The target was a Clp R domain-containing protein from Actinomycetota, and the sequence used may represent just one domain of it. Its binding site was a mostly helical surface, where methionines and small residues lay beside a patch of mixed hydrophobic and charged side chains.

Target sequence: MTTRPAPDTNAAMVLGMAATAMPFARSPEDQAERWLRILRLHGDAGTALQALGVSEAPLEDAQNGSSAEREPPSFEVAPDVITAVTEDAMELASRRGAPALGTADVLLAVMHVYGSDFDHVLRVHGTDRSEVLERLGVDLAGSPAD

The starting design was a 66-residue helical minibinder: SSLKAEAREALDELSEEFEENGAEKNFKFFRDFAEQILETSDDPELLKKLKQSIQEIREFLEEAKQ

Predicted starting complex, target first:
Amino acid sequence: MTTRPAPDTNAAMVLGMAATAMPFARSPEDQAERWLRILRLHGDAGTALQALGVSEAPLEDAQNGSSAEREPPSFEVAPDVITAVTEDAMELASRRGAPALGTADVLLAVMHVYGSDFDHVLRVHGTDRSEVLERLGVDLAGSPAD
Amino acid sequence: SSLKAEAREALDELSEEFEENGAEKNFKFFRDFAEQILETSDDPELLKKLKQSIQEIREFLEEAKQ
Repeated sequence: MTTRPAPDTNAAMVLGMAATAMPFARSPEDQAERWLRILRLHGDAGTALQALGVSEAPLEDAQNGSSAEREPPSFEVAPDVITAVTEDAMELASRRGAPALGTADVLLAVMHVYGSDFDHVLRVHGTDRSEVLERLGVDLAGSPAD
Repeated sequence: SSLKAEAREALDELSEEFEENGAEKNFKFFRDFAEQILETSDDPELLKKLKQSIQEIREFLEEAKQ
């Protein structure tokens, strides 16, 4: 009854890639961008993001805040964001009774942990929180569609 | 197979770069996961995804150097 869902292969890949990439990020927004780039390649999260037209790079003319005149990182970027995302994702999967933690759970957790920073990243990649949530709901309802 | 050998070589090169940058701790989970795949799987699709993931990490590292 009380089981913690283990990450499926795609989720383990995403979490491992993120743990590797986040020390190089200069800000929470930069972290959010890296999460998006990683997530769009894997599992149900990747399928959903690509169906919404999320490309590898942000829309060039949408925003330049991530690279131009960027604020320096706060004195210390939160080093345990991987833990926070993982815990939220495990709770989401557990509440749904899912047999495994999937990349869709990770994406939802990232949206929660990063809040407006991730909302901004979604917008510069041509989508928004509402479209992602709607797509993930369809994907989760149709899971394991495939 | 050559795909597994290619993935192994890519992983070893990336591991070496993270050691040189003092970030081995942050790479450890991914490295251990990748090692397990290389030891236990012959699935060419999974091996291709592993190579792709290694390449993506390399791109993040390269961006940090610029």

Nothing was measured at the bench; every structure and outcome here was computed. The binder's second helix lay along the target's Ala12 to Pro23 stretch, while its third helix reached across to target Arg34, Arg37, Ile38 and Leu41. A script made each variant by editing the best design so far, called the parent sequence.

The first edit, p.Lys49Phe, replaced a third-helix lysine that hydrogen-bonded to the backbone of target Leu41. Introducing it greatly decreased the binder's predicted affinity. The variant could not be placed reliably on the target. A bulky ring with no hydrogen-bond donor may have been a poor match for this spot.

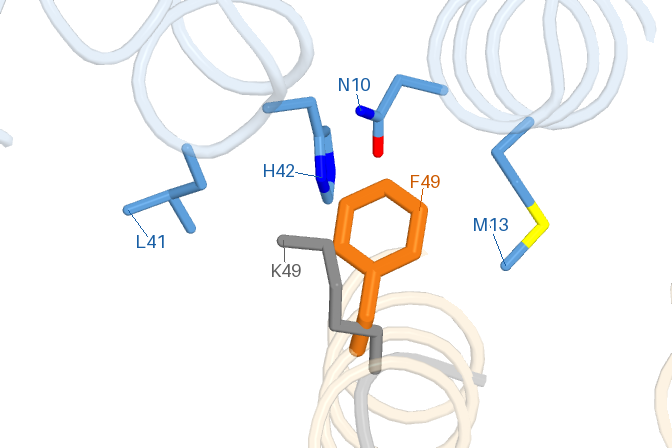
The p.Lys49Phe edit, with the old side chain in gray, the new one in orange, and target Asn10, Met13, Leu41 and His42 in blue. These views use one predicted model apiece and draw its polar contacts as dashes; the text goes by what most predictions agree on, which may be fewer bonds.

In p.Asn26Ala + p.Leu50Pro, the second-helix asparagine had rested against target Pro23 and made a backbone hydrogen bond to target Thr20, while the third-helix leucine had only grazed target Met13. Edited this way, the binder was expected to bind far less strongly. No dependable bound arrangement emerged. Proline disrupts helices and was the natural suspect, but neither edit was tested alone.

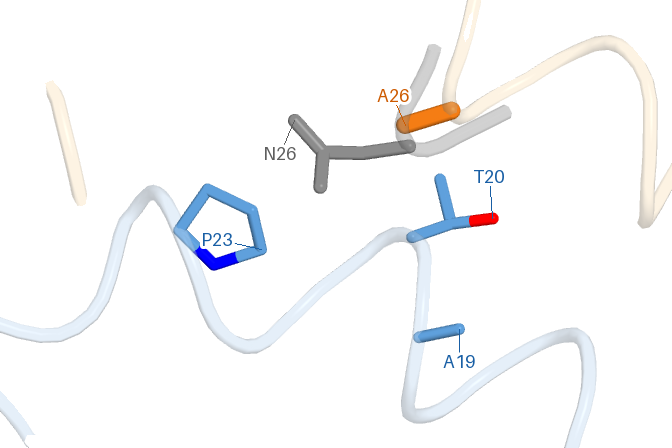
The p.Asn26Ala edit near target Ala19, Thr20 and Pro23, with the variant overlaid on the earlier design's pose.

The edit p.Phe60Asp removed a third-helix ring nestled among target Ala21, Arg34, Arg37 and Ile38. This variant probably bound less strongly, according to the prediction. The aspartate formed salt bridges with both arginines, but binder Lys49 lost its hydrogen bond and binder Glu56 lost its bridge to target Arg37. The new charge pairs apparently could not make up for those losses and the missing ring.

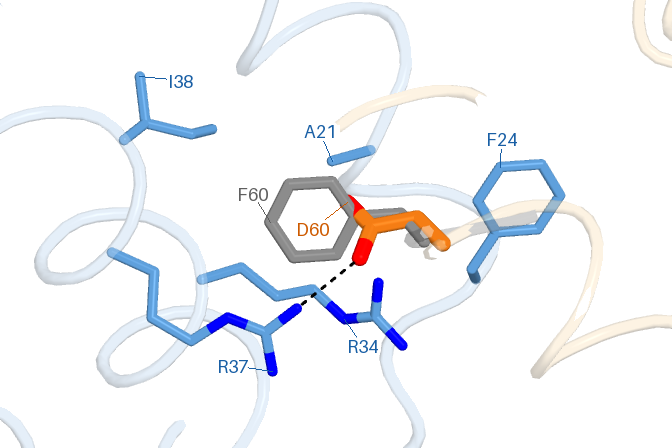
The p.Phe60Asp edit among target Ala21, Phe24, Arg34, Arg37 and Ile38.

With p.Lys49Ser, a short polar residue replaced the lysine that reached the backbone of target Leu41. Per the model, binding moved upward, and this variant became the parent sequence. The serine hydrogen-bonded to target His42, and binder Leu50 now settled against target Met13. A compact side chain with a polar partner may have let the helix sit more snugly.

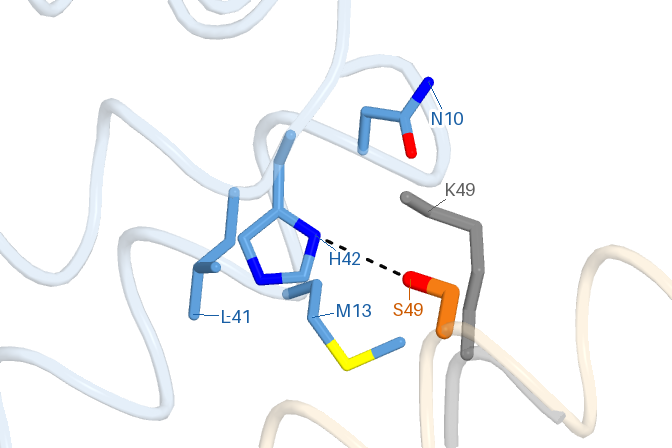
The p.Lys49Ser edit beside target Asn10, Met13, Leu41 and His42.

Next, p.Phe27Val + p.Leu50Phe shrank a second-helix residue that brushed target Thr20 and enlarged the leucine lying against target Met13. Introducing the pair sharply decreased predicted affinity. The model found no convincing way to seat the binder. Crowding near target Met13 or lost support within the binder's own fold could have been responsible.

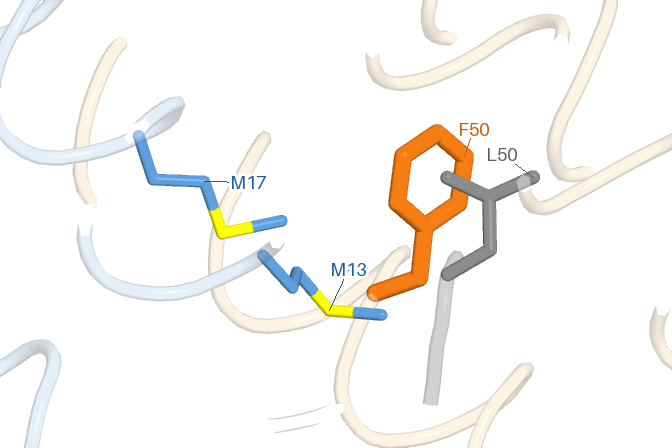
The p.Leu50Phe edit with target Met13 and Met17.

The edit p.Leu46Glu put a charge on the third helix where leucine had leaned on target Thr9. With this change, the binder was expected to bind less strongly. The glutamate hardly reached the threonine, suggesting that a small but useful nonpolar contact had been given up.

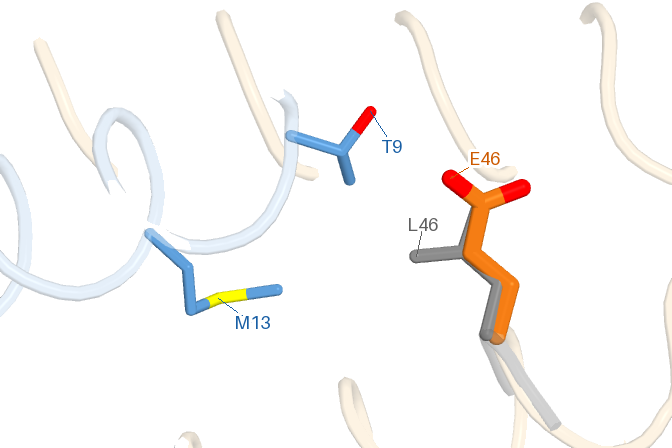
The p.Leu46Glu edit near target Thr9 and Met13.

The edit p.Ser49Ala removed just the hydroxyl that hydrogen-bonded to target His42. The variant was predicted to bind less strongly than the parent sequence. Alanine made only glancing contact with target Met13 and His42, so serine's advantage probably involved its hydrogen bond as well as its small size.

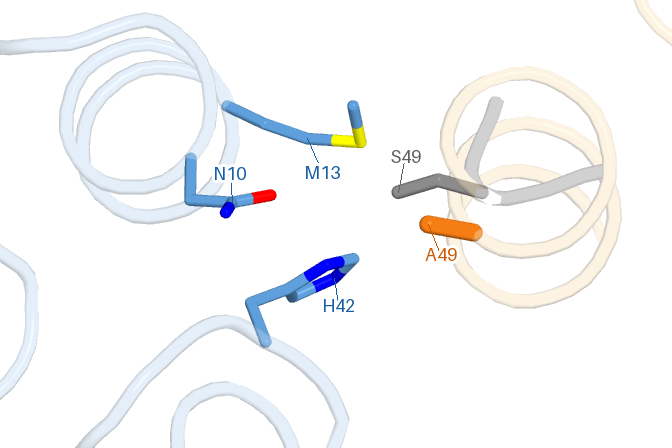
The p.Ser49Ala edit beside target Asn10, Met13 and His42.

On the second helix, p.Phe30Met replaced a ring that covered target Gly16 and Met17. Modelled binding moved steeply downward. Methionine touched the same two residues, so the contacts alone did not explain the drop. Glycine leaves a shallow hollow on a helix, which a flat, rigid ring may have filled better than a flexible chain.

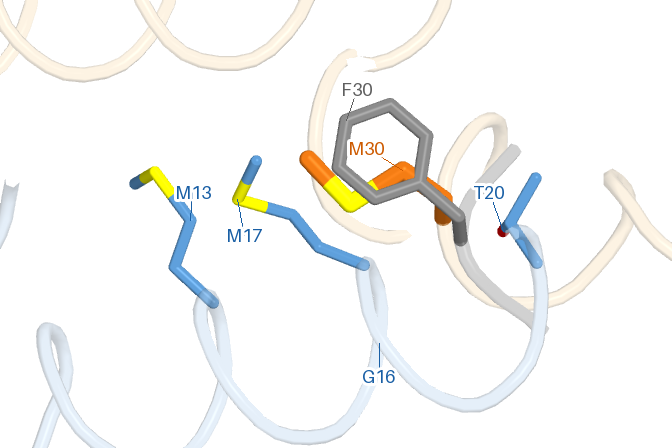
The p.Phe30Met edit facing target Met13, Gly16, Met17 and Thr20.

The pair p.Ala23Leu + p.Phe30Thr changed that same ring along with a second-helix alanine that skimmed target Phe24. Introducing both greatly decreased computed affinity. The leucine now pressed against target Phe24, and the threonine hydrogen-bonded to target Thr20 and the backbone of target Gly16. Binder Glu63 gained a salt bridge to target Arg34, while binder Ser53 came away from target Met13. The added contacts may have been worth less than the lost aromatic packing, though the two edits' effects could not be separated.

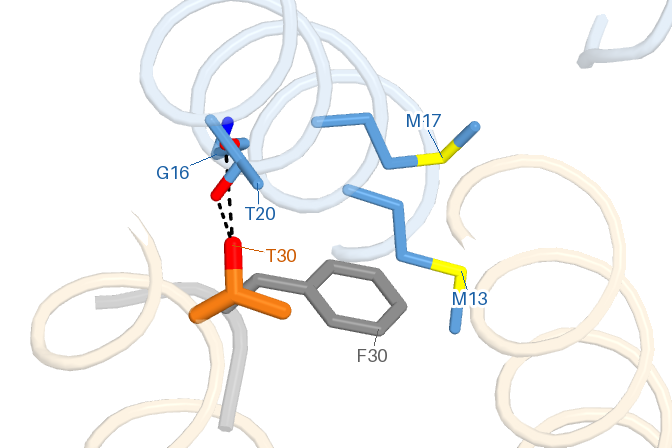
The p.Phe30Thr edit with target Met13, Gly16, Met17 and Thr20.

The edit p.Phe30Tyr added a hydroxyl to the ring over target Gly16 and Met17. So edited, the binder was expected to bind less strongly. Tyrosine kept both contacts, but a hydrogen bond between binder Ser53 and target His42 disappeared. Accommodating the hydroxyl in a largely nonpolar spot may have shifted the neighboring helix.

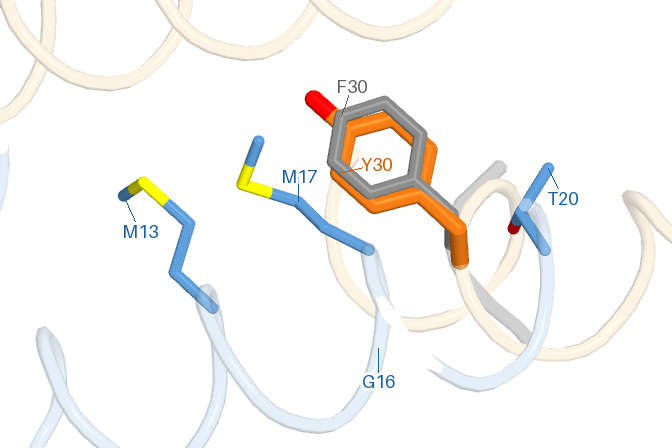
The p.Phe30Tyr edit opposite target Met13, Gly16, Met17 and Thr20.

In p.Ile57Trp + p.Ala64Tyr, two third-helix residues became aromatic. The isoleucine had contacted target Met17 and Thr20, and the alanine target Phe24. By the prediction, this variant probably bound far less strongly. Its position on the target was uncertain, perhaps because one or both rings were too large for the available space.

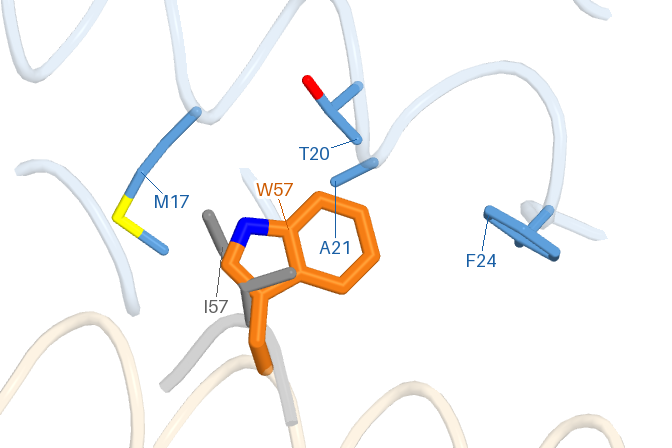
The p.Ile57Trp edit near target Met17, Thr20, Ala21 and Phe24.

The edit p.Phe60Trp enlarged the ring held among target Ala21, Arg34, Arg37 and Ile38. Per the model, binding fell a long way. Tryptophan lay against target Met17, Ala21 and Ile38 but no longer against the arginines, and binder Glu63 lost its salt bridge to target Arg37. The larger ring seemingly could not occupy the same niche.

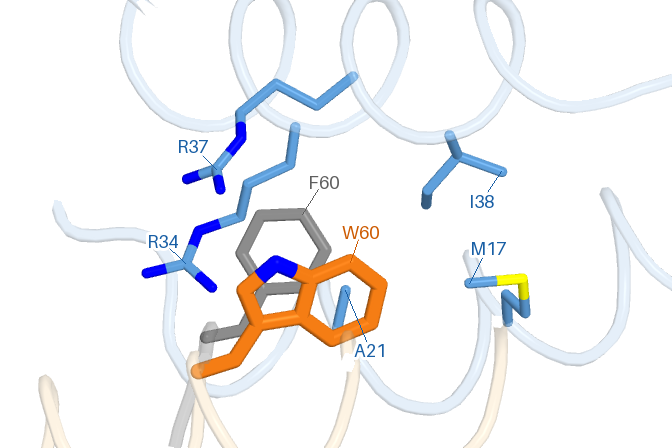
The p.Phe60Trp edit among target Met17, Ala21, Arg34, Arg37 and Ile38.

With p.Asn26Ile, a branched hydrophobic residue replaced the asparagine that met target Thr20 and Pro23. Introducing it left predicted affinity about unchanged, and the parent sequence was retained. Isoleucine touched both residues without the backbone hydrogen bond, while binder Glu56 gained a salt bridge to target Arg40. The gains and the loss may have roughly cancelled.

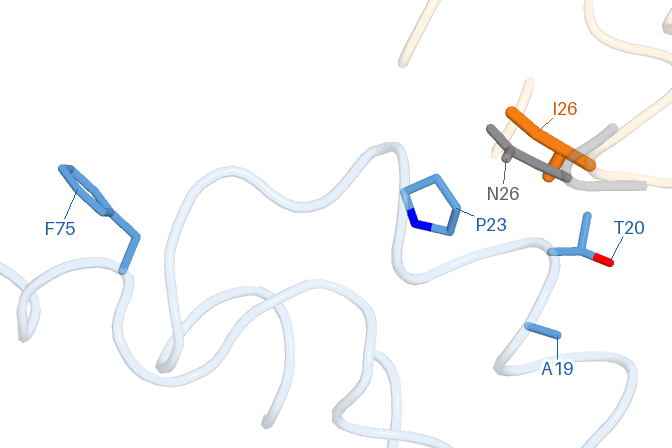
The p.Asn26Ile edit with target Ala19, Thr20, Pro23 and Phe75.

The edit p.Phe30Leu set an aliphatic side chain in place of the ring on target Gly16 and Met17. With it, the binder was expected to bind much less strongly. Both contacts persisted, and binder Glu56 again picked up target Arg40, so the contacts offered no clear cause. Taken with the other replacements here, the result suggested that phenylalanine's shape mattered beyond its hydrophobicity.

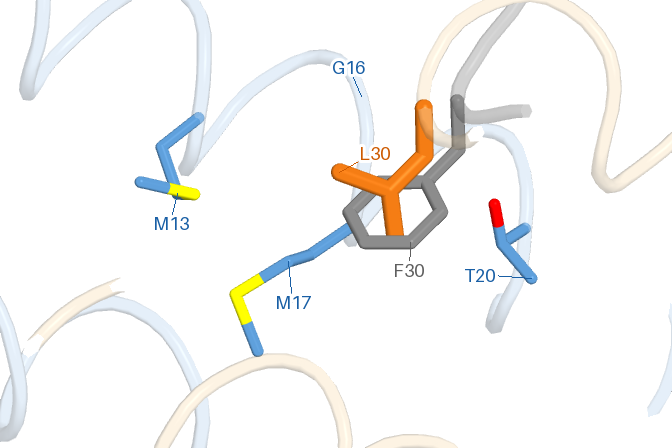
The p.Phe30Leu edit facing target Met13, Gly16, Met17 and Thr20.

The edit p.Glu56Asp shortened a third-helix glutamate that lay across target Met17 and Leu41, paired with target Arg37, and sat near the like charge of the target's own Glu56. The variant was predicted to bind far less strongly. Only the contact with target Met17 survived. Glutamate's extra methylene probably supplied the reach for both the salt bridge and the wider packing.

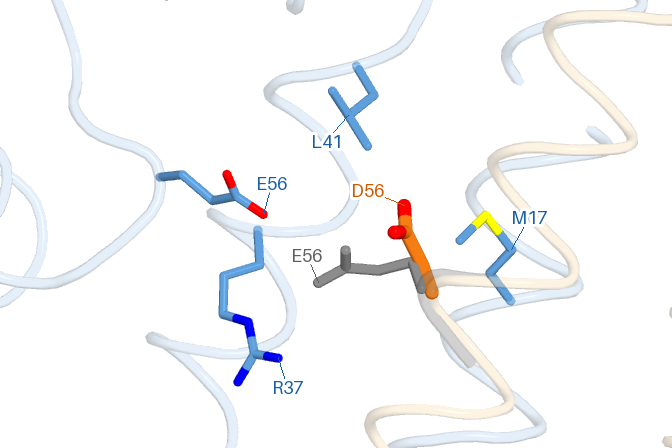
The binder's p.Glu56Asp edit beside target Met17, Arg37, Leu41 and Glu56.

One helical turn along, p.Glu59Lys reversed the charge of a residue that, in the parent sequence, formed a salt bridge with target Arg37 and lay close to target Glu56. Modelled binding moved upward, and the edit joined p.Lys49Ser in the parent sequence. The lysine rested against target Glu56 and formed a salt bridge with it. Turning repulsion into attraction likely outweighed the lost pairing, especially as target Arg37 had other acidic partners on the binder.

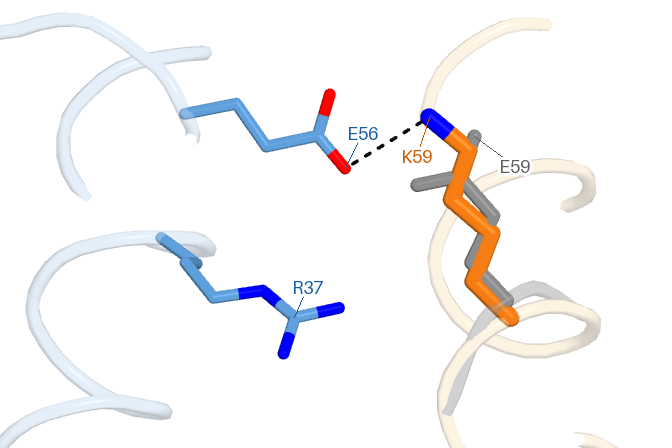
The p.Glu59Lys edit with target Arg37 and Glu56.

The edit p.Phe60Ile put a smaller hydrophobic residue where the ring met target Ala21, Arg34, Arg37 and Ile38. Introducing it decreased predicted affinity. Isoleucine kept all those neighbors except Arg37, but the binder lost its hydrogen bonds from Asn26 to target Thr20 and from Ser49 to target His42, along with its Ala64 contact on target Phe24. Such scattered losses suggested that the ring helped position the whole binder.

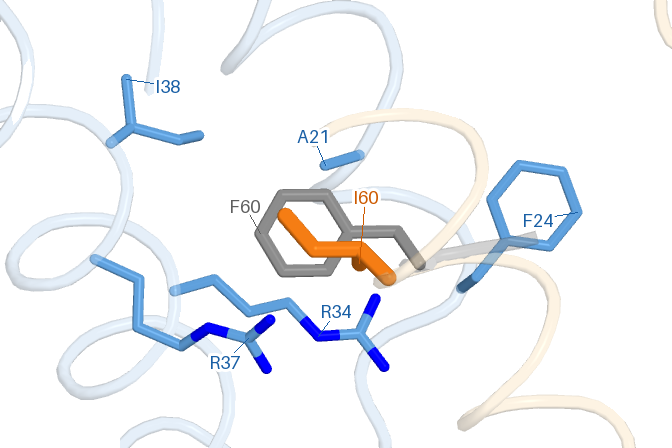
The p.Phe60Ile edit among target Ala21, Phe24, Arg34, Arg37 and Ile38.

The pair p.Asn26Tyr + p.Gln52Ile replaced the asparagine at target Thr20 and Pro23 and a third-helix glutamine that had no consistent target contact. Edited this way, the binder was expected to bind more strongly, and both changes were kept. Tyrosine preserved the asparagine's contacts while also lying against target Phe75 and hydrogen-bonding to its backbone. Isoleucine found target Leu41. Either or both could have helped by broadening the interface.

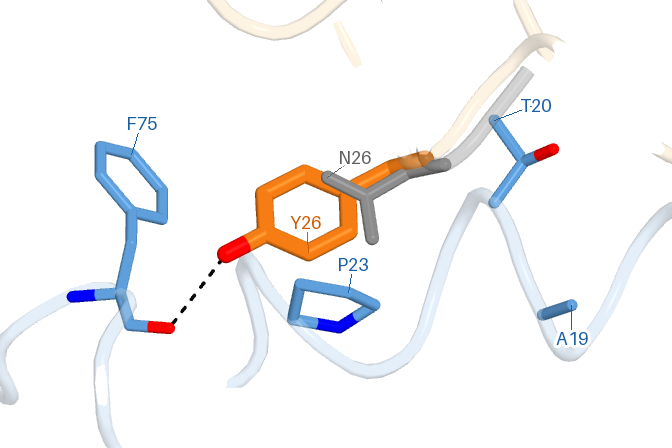
The p.Asn26Tyr edit with target Ala19, Thr20, Pro23 and Phe75.

The best design overall carried p.Asn26Tyr + p.Lys49Ser + p.Gln52Ile + p.Glu59Lys. It was predicted to bind far better than the starting design, and its interface was modelled with confidence.

Final sequence: SSLKAEAREALDELSEEFEENGAEKYFKFFRDFAEQILETSDDPELLKSLKISIQEIRKFLEEAKQ

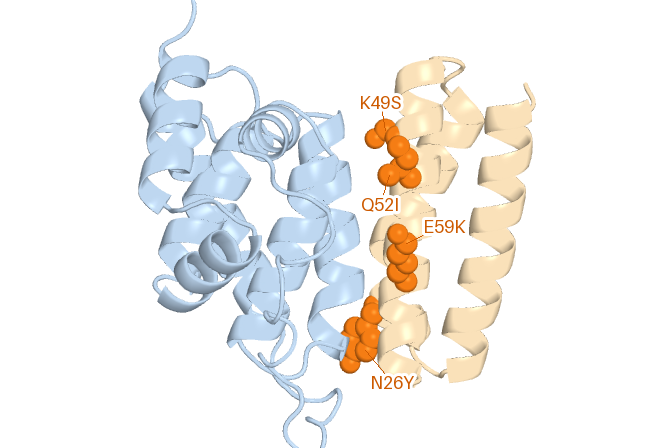
The final complex, with the target in pale blue, the binder in pale orange, and side chains that differ from the start as orange spheres.

For this target, the predictions favored a binder built around two phenylalanines: Phe30 over target Met13, Gly16 and Met17, and Phe60 among target Ala21, Arg34, Arg37 and Ile38. Every replacement tried at either position fared worse, including other aromatics. Around them, the preferred design had hydrophobic Leu46 at target Thr9, small polar Ser49 at target His42, a full-length Glu56 reaching target Arg37, and positive Lys59 opposite target Glu56. Binder Tyr26 and Ile52, favored as a pair, added packing on target Phe75 and Leu41.

The predictions argued against trading nonpolar packing for charge at binder positions 46 and 60, shortening the acid at 56, or replacing the polar side chain at 49 with a nonpolar one. Proline or phenylalanine at binder position 50 and large rings at 57 and 64 also looked worth avoiding, although that evidence came only from paired edits.